# Nanobody design against ribosome-binding factor A

The target was ribosome-binding factor A from an Acidobacteriota bacterium.

Target sequence: MQPSRRPQRIALQIQHEVSVMISRDMKDRRVGFVTVTGVQMSPDLRHARIFVSLMGSEEEKKESMDTLTHAAGWIRRELGQRIRMKFVPEIAFLTDTSQDYGRHIDELIDKIHGNTDE

Starting nanobody, numbered sequentially along the chain: QVKLEESGGGSVQTGGSLRLTCAASGRTSSIDQVGWFRQAPGKEREFVSGIRVFIGSTGYADSVKGRFTISRDNAKNTVDLQMNSLKPEDTAIYYCAALVLEREGGDFTGQWYWGQGTQVTVSS

Folding the sequences together gives this model.
Amino acid sequence: MQPSRRPQRIALQIQHEVSVMISRDMKDRRVGFVTVTGVQMSPDLRHARIFVSLMGSEEEKKESMDTLTHAAGWIRRELGQRIRMKFVPEIAFLTDTSQDYGRHIDELIDKIHGNTDE
Amino acid sequence: QVKLEESGGGSVQTGGSLRLTCAASGRTSSIDQVGWFRQAPGKEREFVSGIRVFIGSTGYADSVKGRFTISRDNAKNTVDLQMNSLKPEDTAIYYCAALVLEREGGDFTGQWYWGQGTQVTVSS
Repeated sequence: MQPSRRPQRIALQIQHEVSVMISRDMKDRRVGFVTVTGVQMSPDLRHARIFVSLMGSEEEKKESMDTLTHAAGWIRRELGQRIRMKFVPEIAFLTDTSQDYGRHIDELIDKIHGNTDE
Repeated sequence: QVKLEESGGGSVQTGGSLRLTCAASGRTSSIDQVGWFRQAPGKEREFVSGIRVFIGSTGYADSVKGRFTISRDNAKNTVDLQMNSLKPEDTAIYYCAALVLEREGGDFTGQWYWGQGTQVTVSS
């Protein structure tokens, strides 16, 4: 058992549960086309940064982020019901500005077509 | 595992229409989102359109909004992209991709599965 891994384990649980909530439980159609790409926990486990990749027009991306942000309280309460935690963290949604998600998809396409020099 | 197969590509004149179909097979019940992406020669792959399977909401890149329509057939496990008013700039390989949640053997987030692509060519 590795107690130093608890923030990582909780982060992965949050990523999974938020992804399911967005997929199946958030009925607001304005949430749009959203993928949860990662979660960072503060060391004290009181704050969670939830990174999302947004797709669509710029207008649709803004609406998606606004909708997620306005739902943050509800999402936090749902997390408390789905994950056993000492404290339910405060959550914030952040746009994943990295091209890592898109680059990973590009790398997979390149391997399929043989375009990548590995 | 999920397998995706695109069809419906081809060549058309400017102003023409094409309908692409993405057929999914395998463990399709865990598909959360299906998207169309495209890659033109010498350019990065870009998002075209997507649909959230359970809620049915859709999204479009600015460059195709108003011209392309994405739809899903629940019974057939297919997602279609109706492309109208096509322009030479729409020429690309079009890829279907599906985000699968709760993947066994994957880590703890969704995993994207990709089709092999279908060519769309729009001539002047």

All structures and changes in binding were computational predictions, not laboratory measurements.

## CDR2 and CDR3 along the target's helix and loop

The first design combined G50Y, R52S and T109G and was a far poorer predicted binder. Binder R52 had hydrogen-bonded to the backbone of target I22 and G32, while G50 had grazed target F33 and T109 had rested on target Q15. The variant could not be placed reliably, and the starting nanobody remained the baseline.

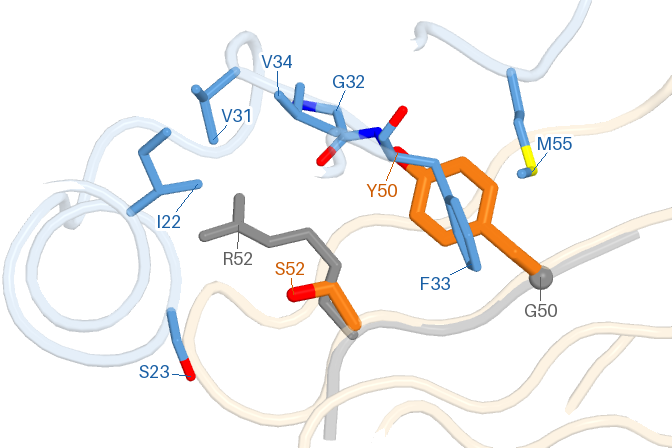
R52S and G50Y overlaid on the earlier pose near target I22, G32 and F33, with old side chains gray, new ones orange and target residues blue. These views use one predicted model apiece and draw its polar contacts as dashes; only those that persist from model to model count as bonds in the text.

Pairing I55T with F108W was predicted to diminish binding sharply. Binder I55 had lain against target R29, and F108 had lightly touched target L12 and H16. No dependable pose emerged to show which swap was responsible.

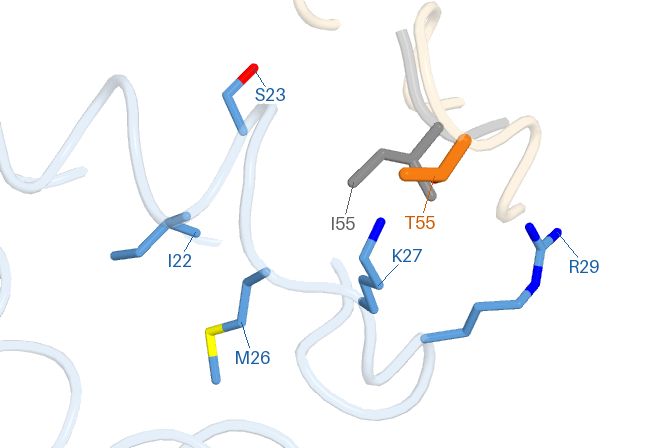
I55T near target M26, K27 and R29.

With Q33N, F54G and L101S, the modelled interface improved. Binder position 33 traded a hydrogen bond to the backbone of target V34 for contact with F33, and position 54 let go of target R24. Where L101 had leaned on target S19, the new serine hydrogen-bonded to target S23. A small hydroxyl group may suit this polar patch, although no swap was tested alone. All three entered the baseline.

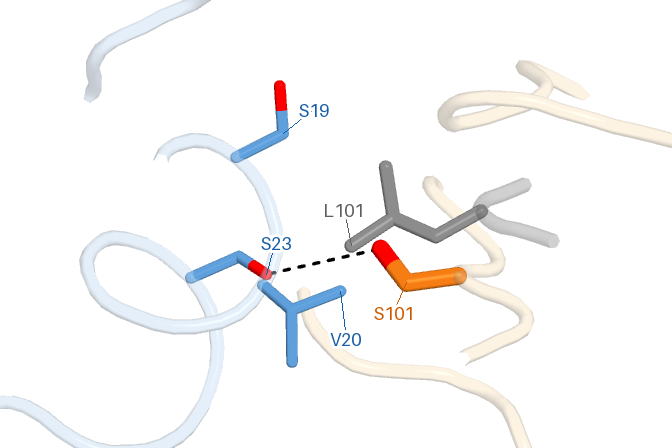
L101S beside target S19, V20 and S23.

## The helix face from L12 to R24

D32L and R103F together were predicted to boost binding greatly. Binder D32 had hydrogen-bonded to target S23 and touched R24, whereas leucine spread across target S19, V20, S23 and R24. Binder R103 had sat near the like-charged target R82, whereas phenylalanine settled against target L12, Q13 and H16. The pose shifted, adding hydrogen bonds from the backbone of binder S29 and I31 to target R24, and from N33 to target S23. Covering the helix with nonpolar side chains probably helped, and both swaps were carried forward.

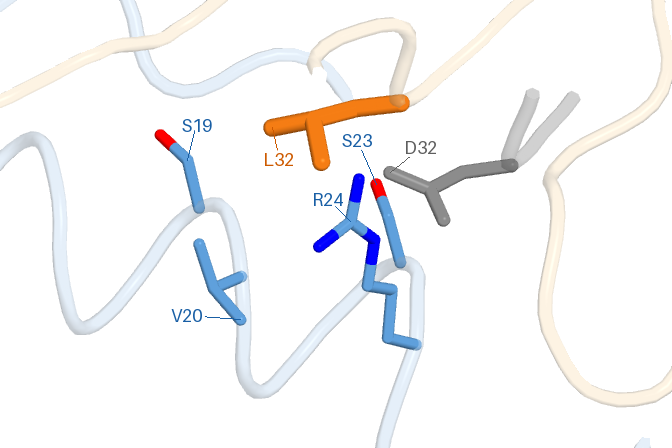
D32L against target S19, V20, S23 and R24.

When I55T was made alone, the modelled interface deteriorated. Isoleucine had contacted target K27 and R29, but threonine moved to target S23 and R24, and CDR1 lost several of its contacts with that pair. The shorter side chain may have drawn CDR2 away from the target loop, at a cost in this baseline.

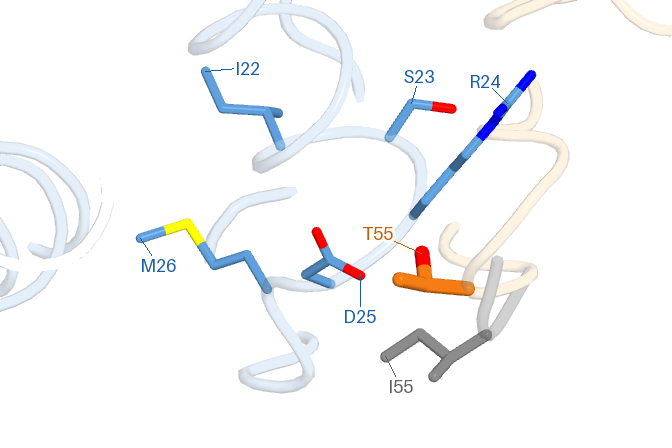
I55T near target S23 and R24, with the old binder overlaid on the new pose.

## CDR1 and its neighbouring loops

A design carrying I31W, I51F and R52Y was a much poorer predicted binder, with no credible placement. Binder I31 had bonded to target R24 through its backbone, and I51 had only brushed target F33. R52 had hydrogen-bonded to the backbone of target I22, M26, D28 and V31. Tyrosine cannot reproduce arginine's spread of donors, which makes R52Y a plausible but unproven cause.

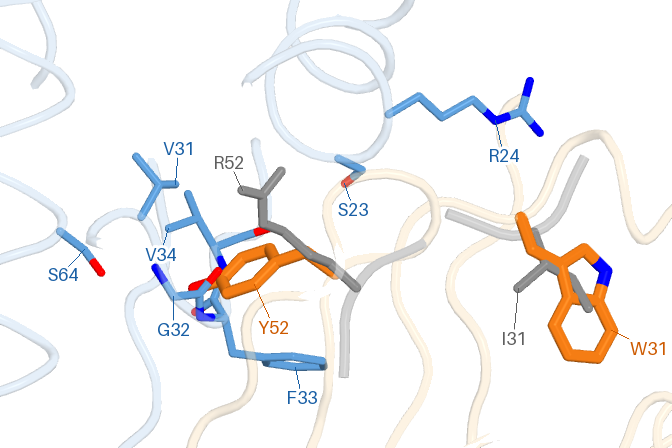
R52Y and I31W overlaid on the earlier pose near target S23, R24, V31 and G32.

The modelled interface deteriorated markedly under N33L and the reversion F103R. Leucine kept contact with target F33 but lacked asparagine's hydrogen bonds to target S23 and the V34 backbone. Arginine formed a salt bridge with target E17 in place of the ring's contacts with L12, Q13 and H16. Either loss could have mattered.

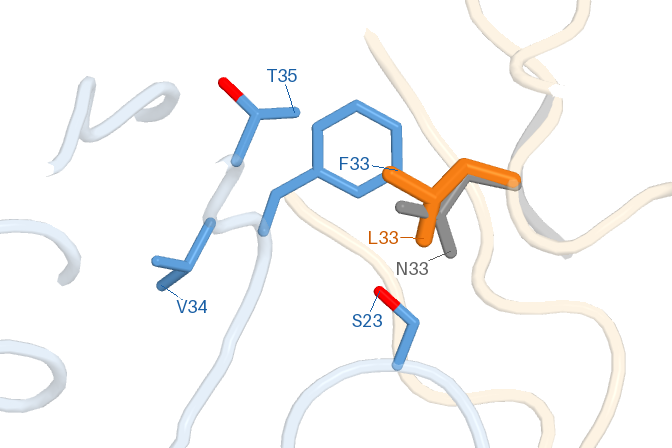
N33L near target S23, F33 and V34, with the old binder overlaid on the new pose.

N33G with F108L was predicted to diminish binding severely, leaving the pose uncertain. Glycine removed the amide that had bridged target S23 and V34, and leucine replaced a ring that had covered target L12, Q15 and H16. Their effects could not be separated.

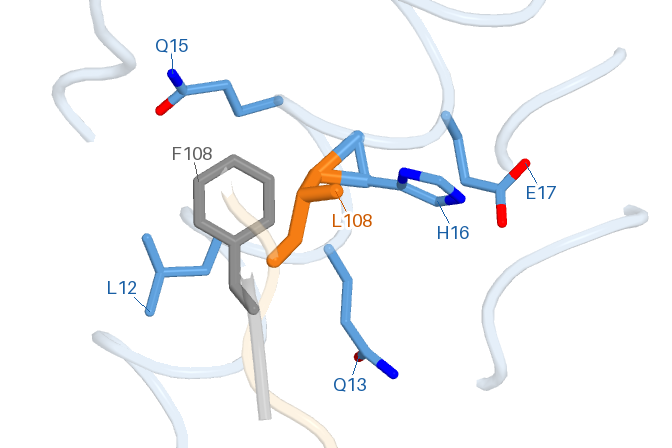
F108L near target L12, Q15 and H16.

## CDR3 along the helix

The single swap G110Q gave a better predicted binder. Glycine had made no lasting contact, whereas glutamine hydrogen-bonded to target Q15 and S19. Its long, neutral side chain apparently reached polar groups that glycine could not, outweighing a lost contact between binder W112 and target T35. Q110 joined the baseline.

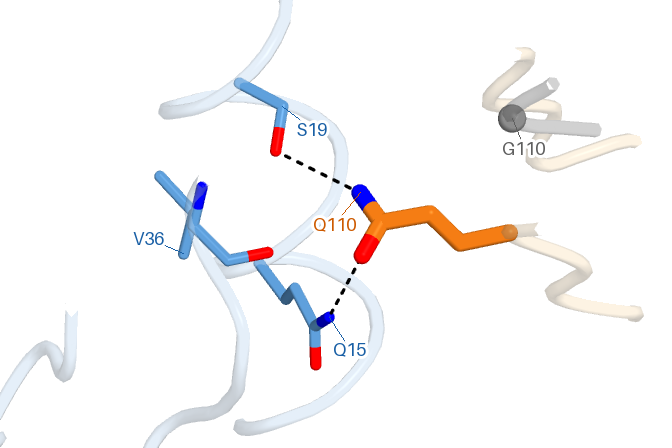
G110Q beside target Q15, S19 and V36.

Combining G35I, V53F and F103P made the modelled interface deteriorate greatly. Binder I35 gained contact with target M55, but position 53 left target R24 and merely skimmed S23. Proline retained none of phenylalanine's contacts with target L12, Q13 and H16, and binder N33 lost its hydrogen bonds. Uncovering the helix probably contributed.

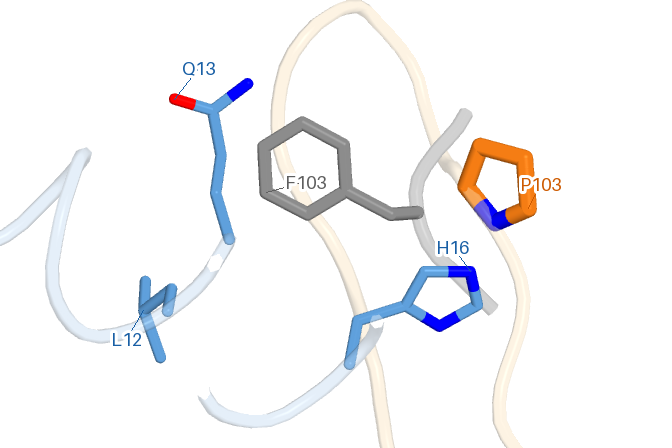
F103P beside target L12, Q13 and H16.

## CDR1 and CDR2 around the target loop

R52L with I55T yielded a poorer predicted binder in a different pose. Binder R52's hydrogen bonds to the backbone of target I22, D28, V31 and G32 gave way to leucine contacts with target F33 and T35. Position 55 moved from the target loop to S19, V20 and S23 on the helix. The rearrangement suggested that arginine had helped fix CDR2 in place.

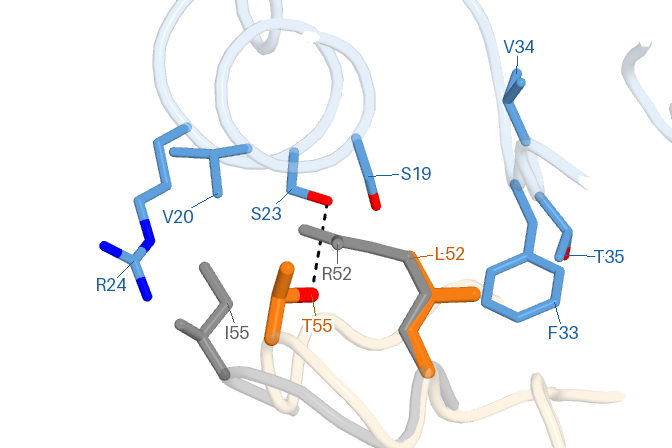
R52L and I55T near target S19, S23, F33 and T35, with the old binder overlaid on the new pose.

L32N, I51Y and F108M were predicted to diminish binding substantially. Of leucine's broad footprint, asparagine kept only target S23. Methionine held target H16 but not L12 or Q15, and position 51 stayed at the fringe of target F33. Reduced coverage of the helix was the likeliest explanation.

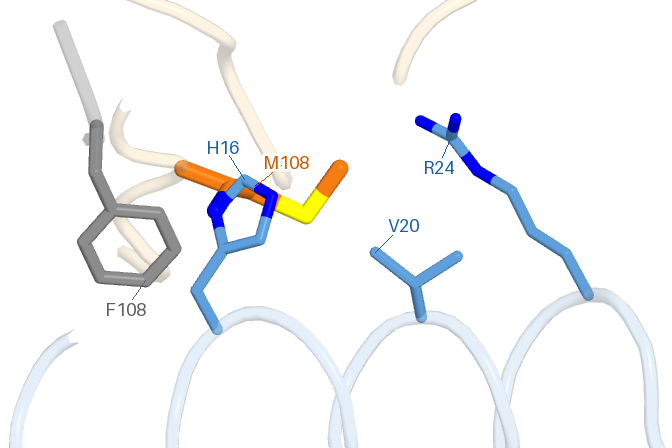
F108M near target H16, V20 and R24, with the old binder overlaid on the new pose.

After S29D and S57Y, the modelled interface deteriorated. Binder position 29 kept its backbone bond to target R24, and tyrosine lay against target R29, V31 and G32, a loop that serine had scarcely reached. However, binder N33 lost its bond to target S23, and R52 its bond to target G32, so the added bulk may have unsettled its neighbours.

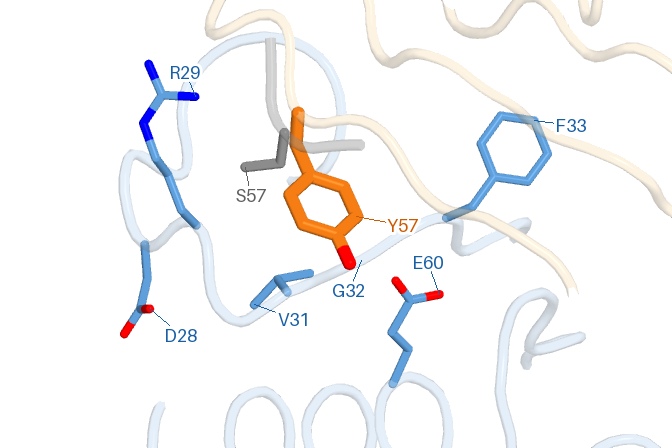
S57Y beside target R29, V31 and G32.

The design with S29Q, S57W and S101T was a far poorer predicted binder. Binder positions 29 and 101 kept their hydrogen bonds to target R24 and H16, respectively, while tryptophan contacted target R29, G32, F33 and E60. Binder R52 again lost its bond to target G32, and V53 and G54 lost contacts with the helix. A large ring at position 57 may therefore displace the rest of CDR2.

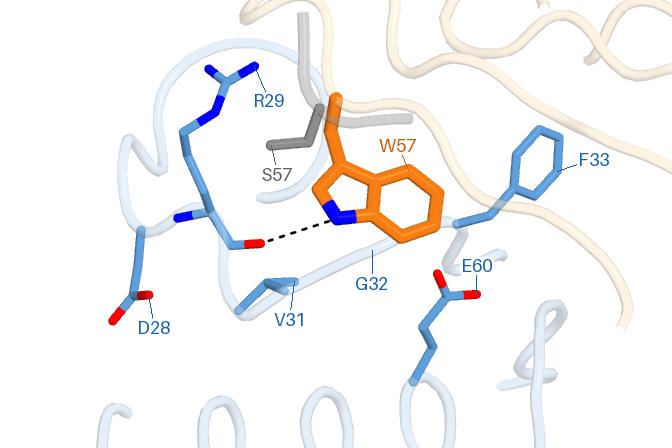
S57W among target R29, G32, F33 and E60.

N33Y, I55M and E102Y were together predicted to diminish binding. Binder Y33 touched target S23, F33, V34 and T35 and kept the bond to the V34 backbone, but not that to S23. Methionine retained target K27 while losing R29, and position 102 remained marginal to target H16. Wider contact seemingly did not repay the lost hydrogen bonds.

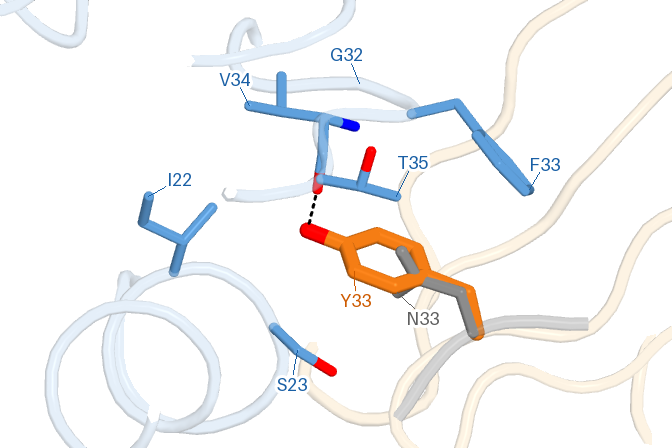
N33Y among target S23, F33, V34 and T35.

With L32G, G50R and G54P, the modelled interface deteriorated severely, and no trustworthy pose remained. The swaps removed leucine's cover of the target helix, introduced a bulky charge near target F33, and constrained position 54, whose backbone had bonded to that of target S23. Any of these could have been responsible.

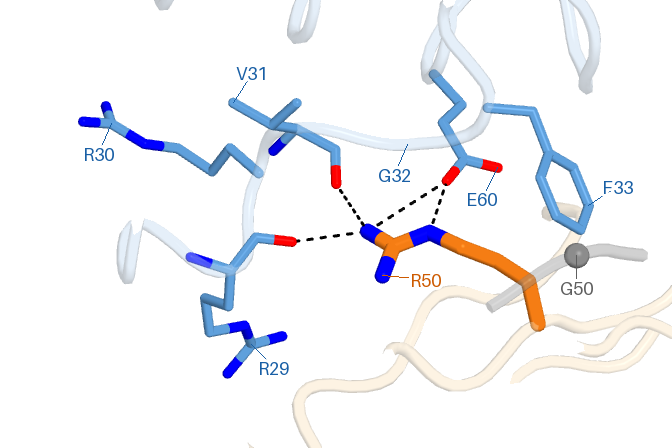
G50R near target G32, F33 and E60.

I55T alone, now on the baseline containing Q110, left predicted binding essentially unchanged and was not adopted. Threonine again left target K27 and R29, bonding to the S23 backbone and touching R24, D25 and M26. CDR1 lost contacts as before, although binder L32 gained a backbone bond to target S23. These extra contacts may have offset the losses, so the swap's cost appeared to depend on context.

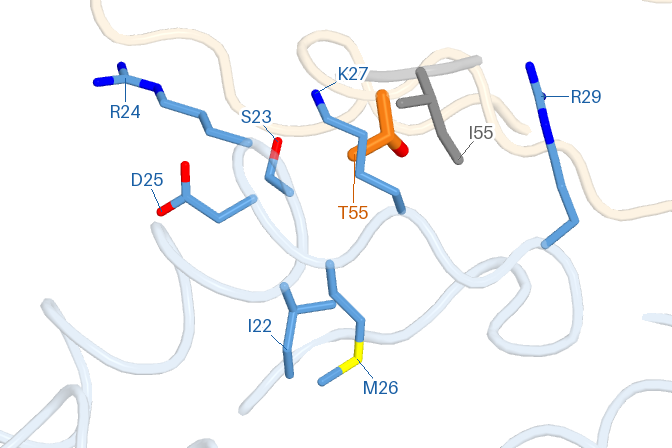
I55T near target S23, R24, D25 and M26.

## The interface as a whole

The best design carried D32L, Q33N, F54G, L101S, R103F and G110Q. It was a far better predicted binder than the starting nanobody, with a confidently modelled interface.

Final sequence: QVKLEESGGGSVQTGGSLRLTCAASGRTSSILNVGWFRQAPGKEREFVSGIRVGIGSTGYADSVKGRFTISRDNAKNTVDLQMNSLKPEDTAIYYCAALVSEFEGGDFTQQWYWGQGTQVTVSS

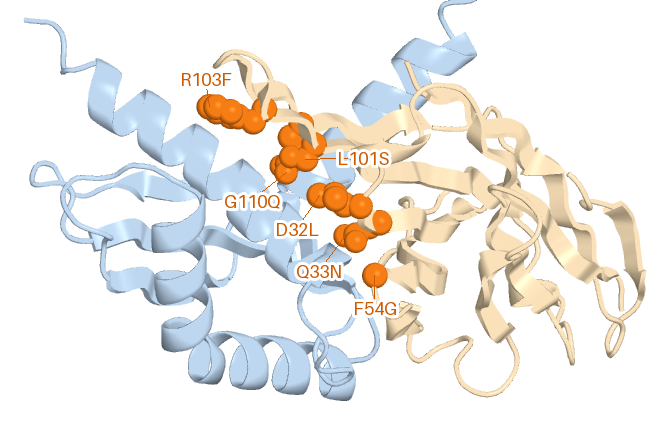
The final complex, with the target pale blue, the binder pale orange and side chains that differ from the start as orange spheres.

The predictions favored nonpolar cover of the target helix: leucine at binder position 32 over target S19 to R24, and phenylalanines at 103 and 108 over target L12 to H16. They also favored neutral hydrogen-bonding side chains, with N33 bridging target S23 and V34, S101 meeting target H16, and Q110 reaching target Q15 and S19. Among the retained swaps, only G110Q was tested alone. Binder R52 supplied donors to the target loop's backbone, supported by a flexible G54 and a nonpolar I55. Unvaried binder aromatics added further contacts, F37 and F47 around target M55, and W112 and W114 along the target's C-terminal helix.

The predictions disfavored designs that replaced R52 or N33, gave up L32, F103 or F108, or put bulky side chains at binder positions 50, 51 or 57, although this evidence came from combined swaps. New contacts generally did not help when they came at the expense of the hydrogen bonds around target S23 and G32.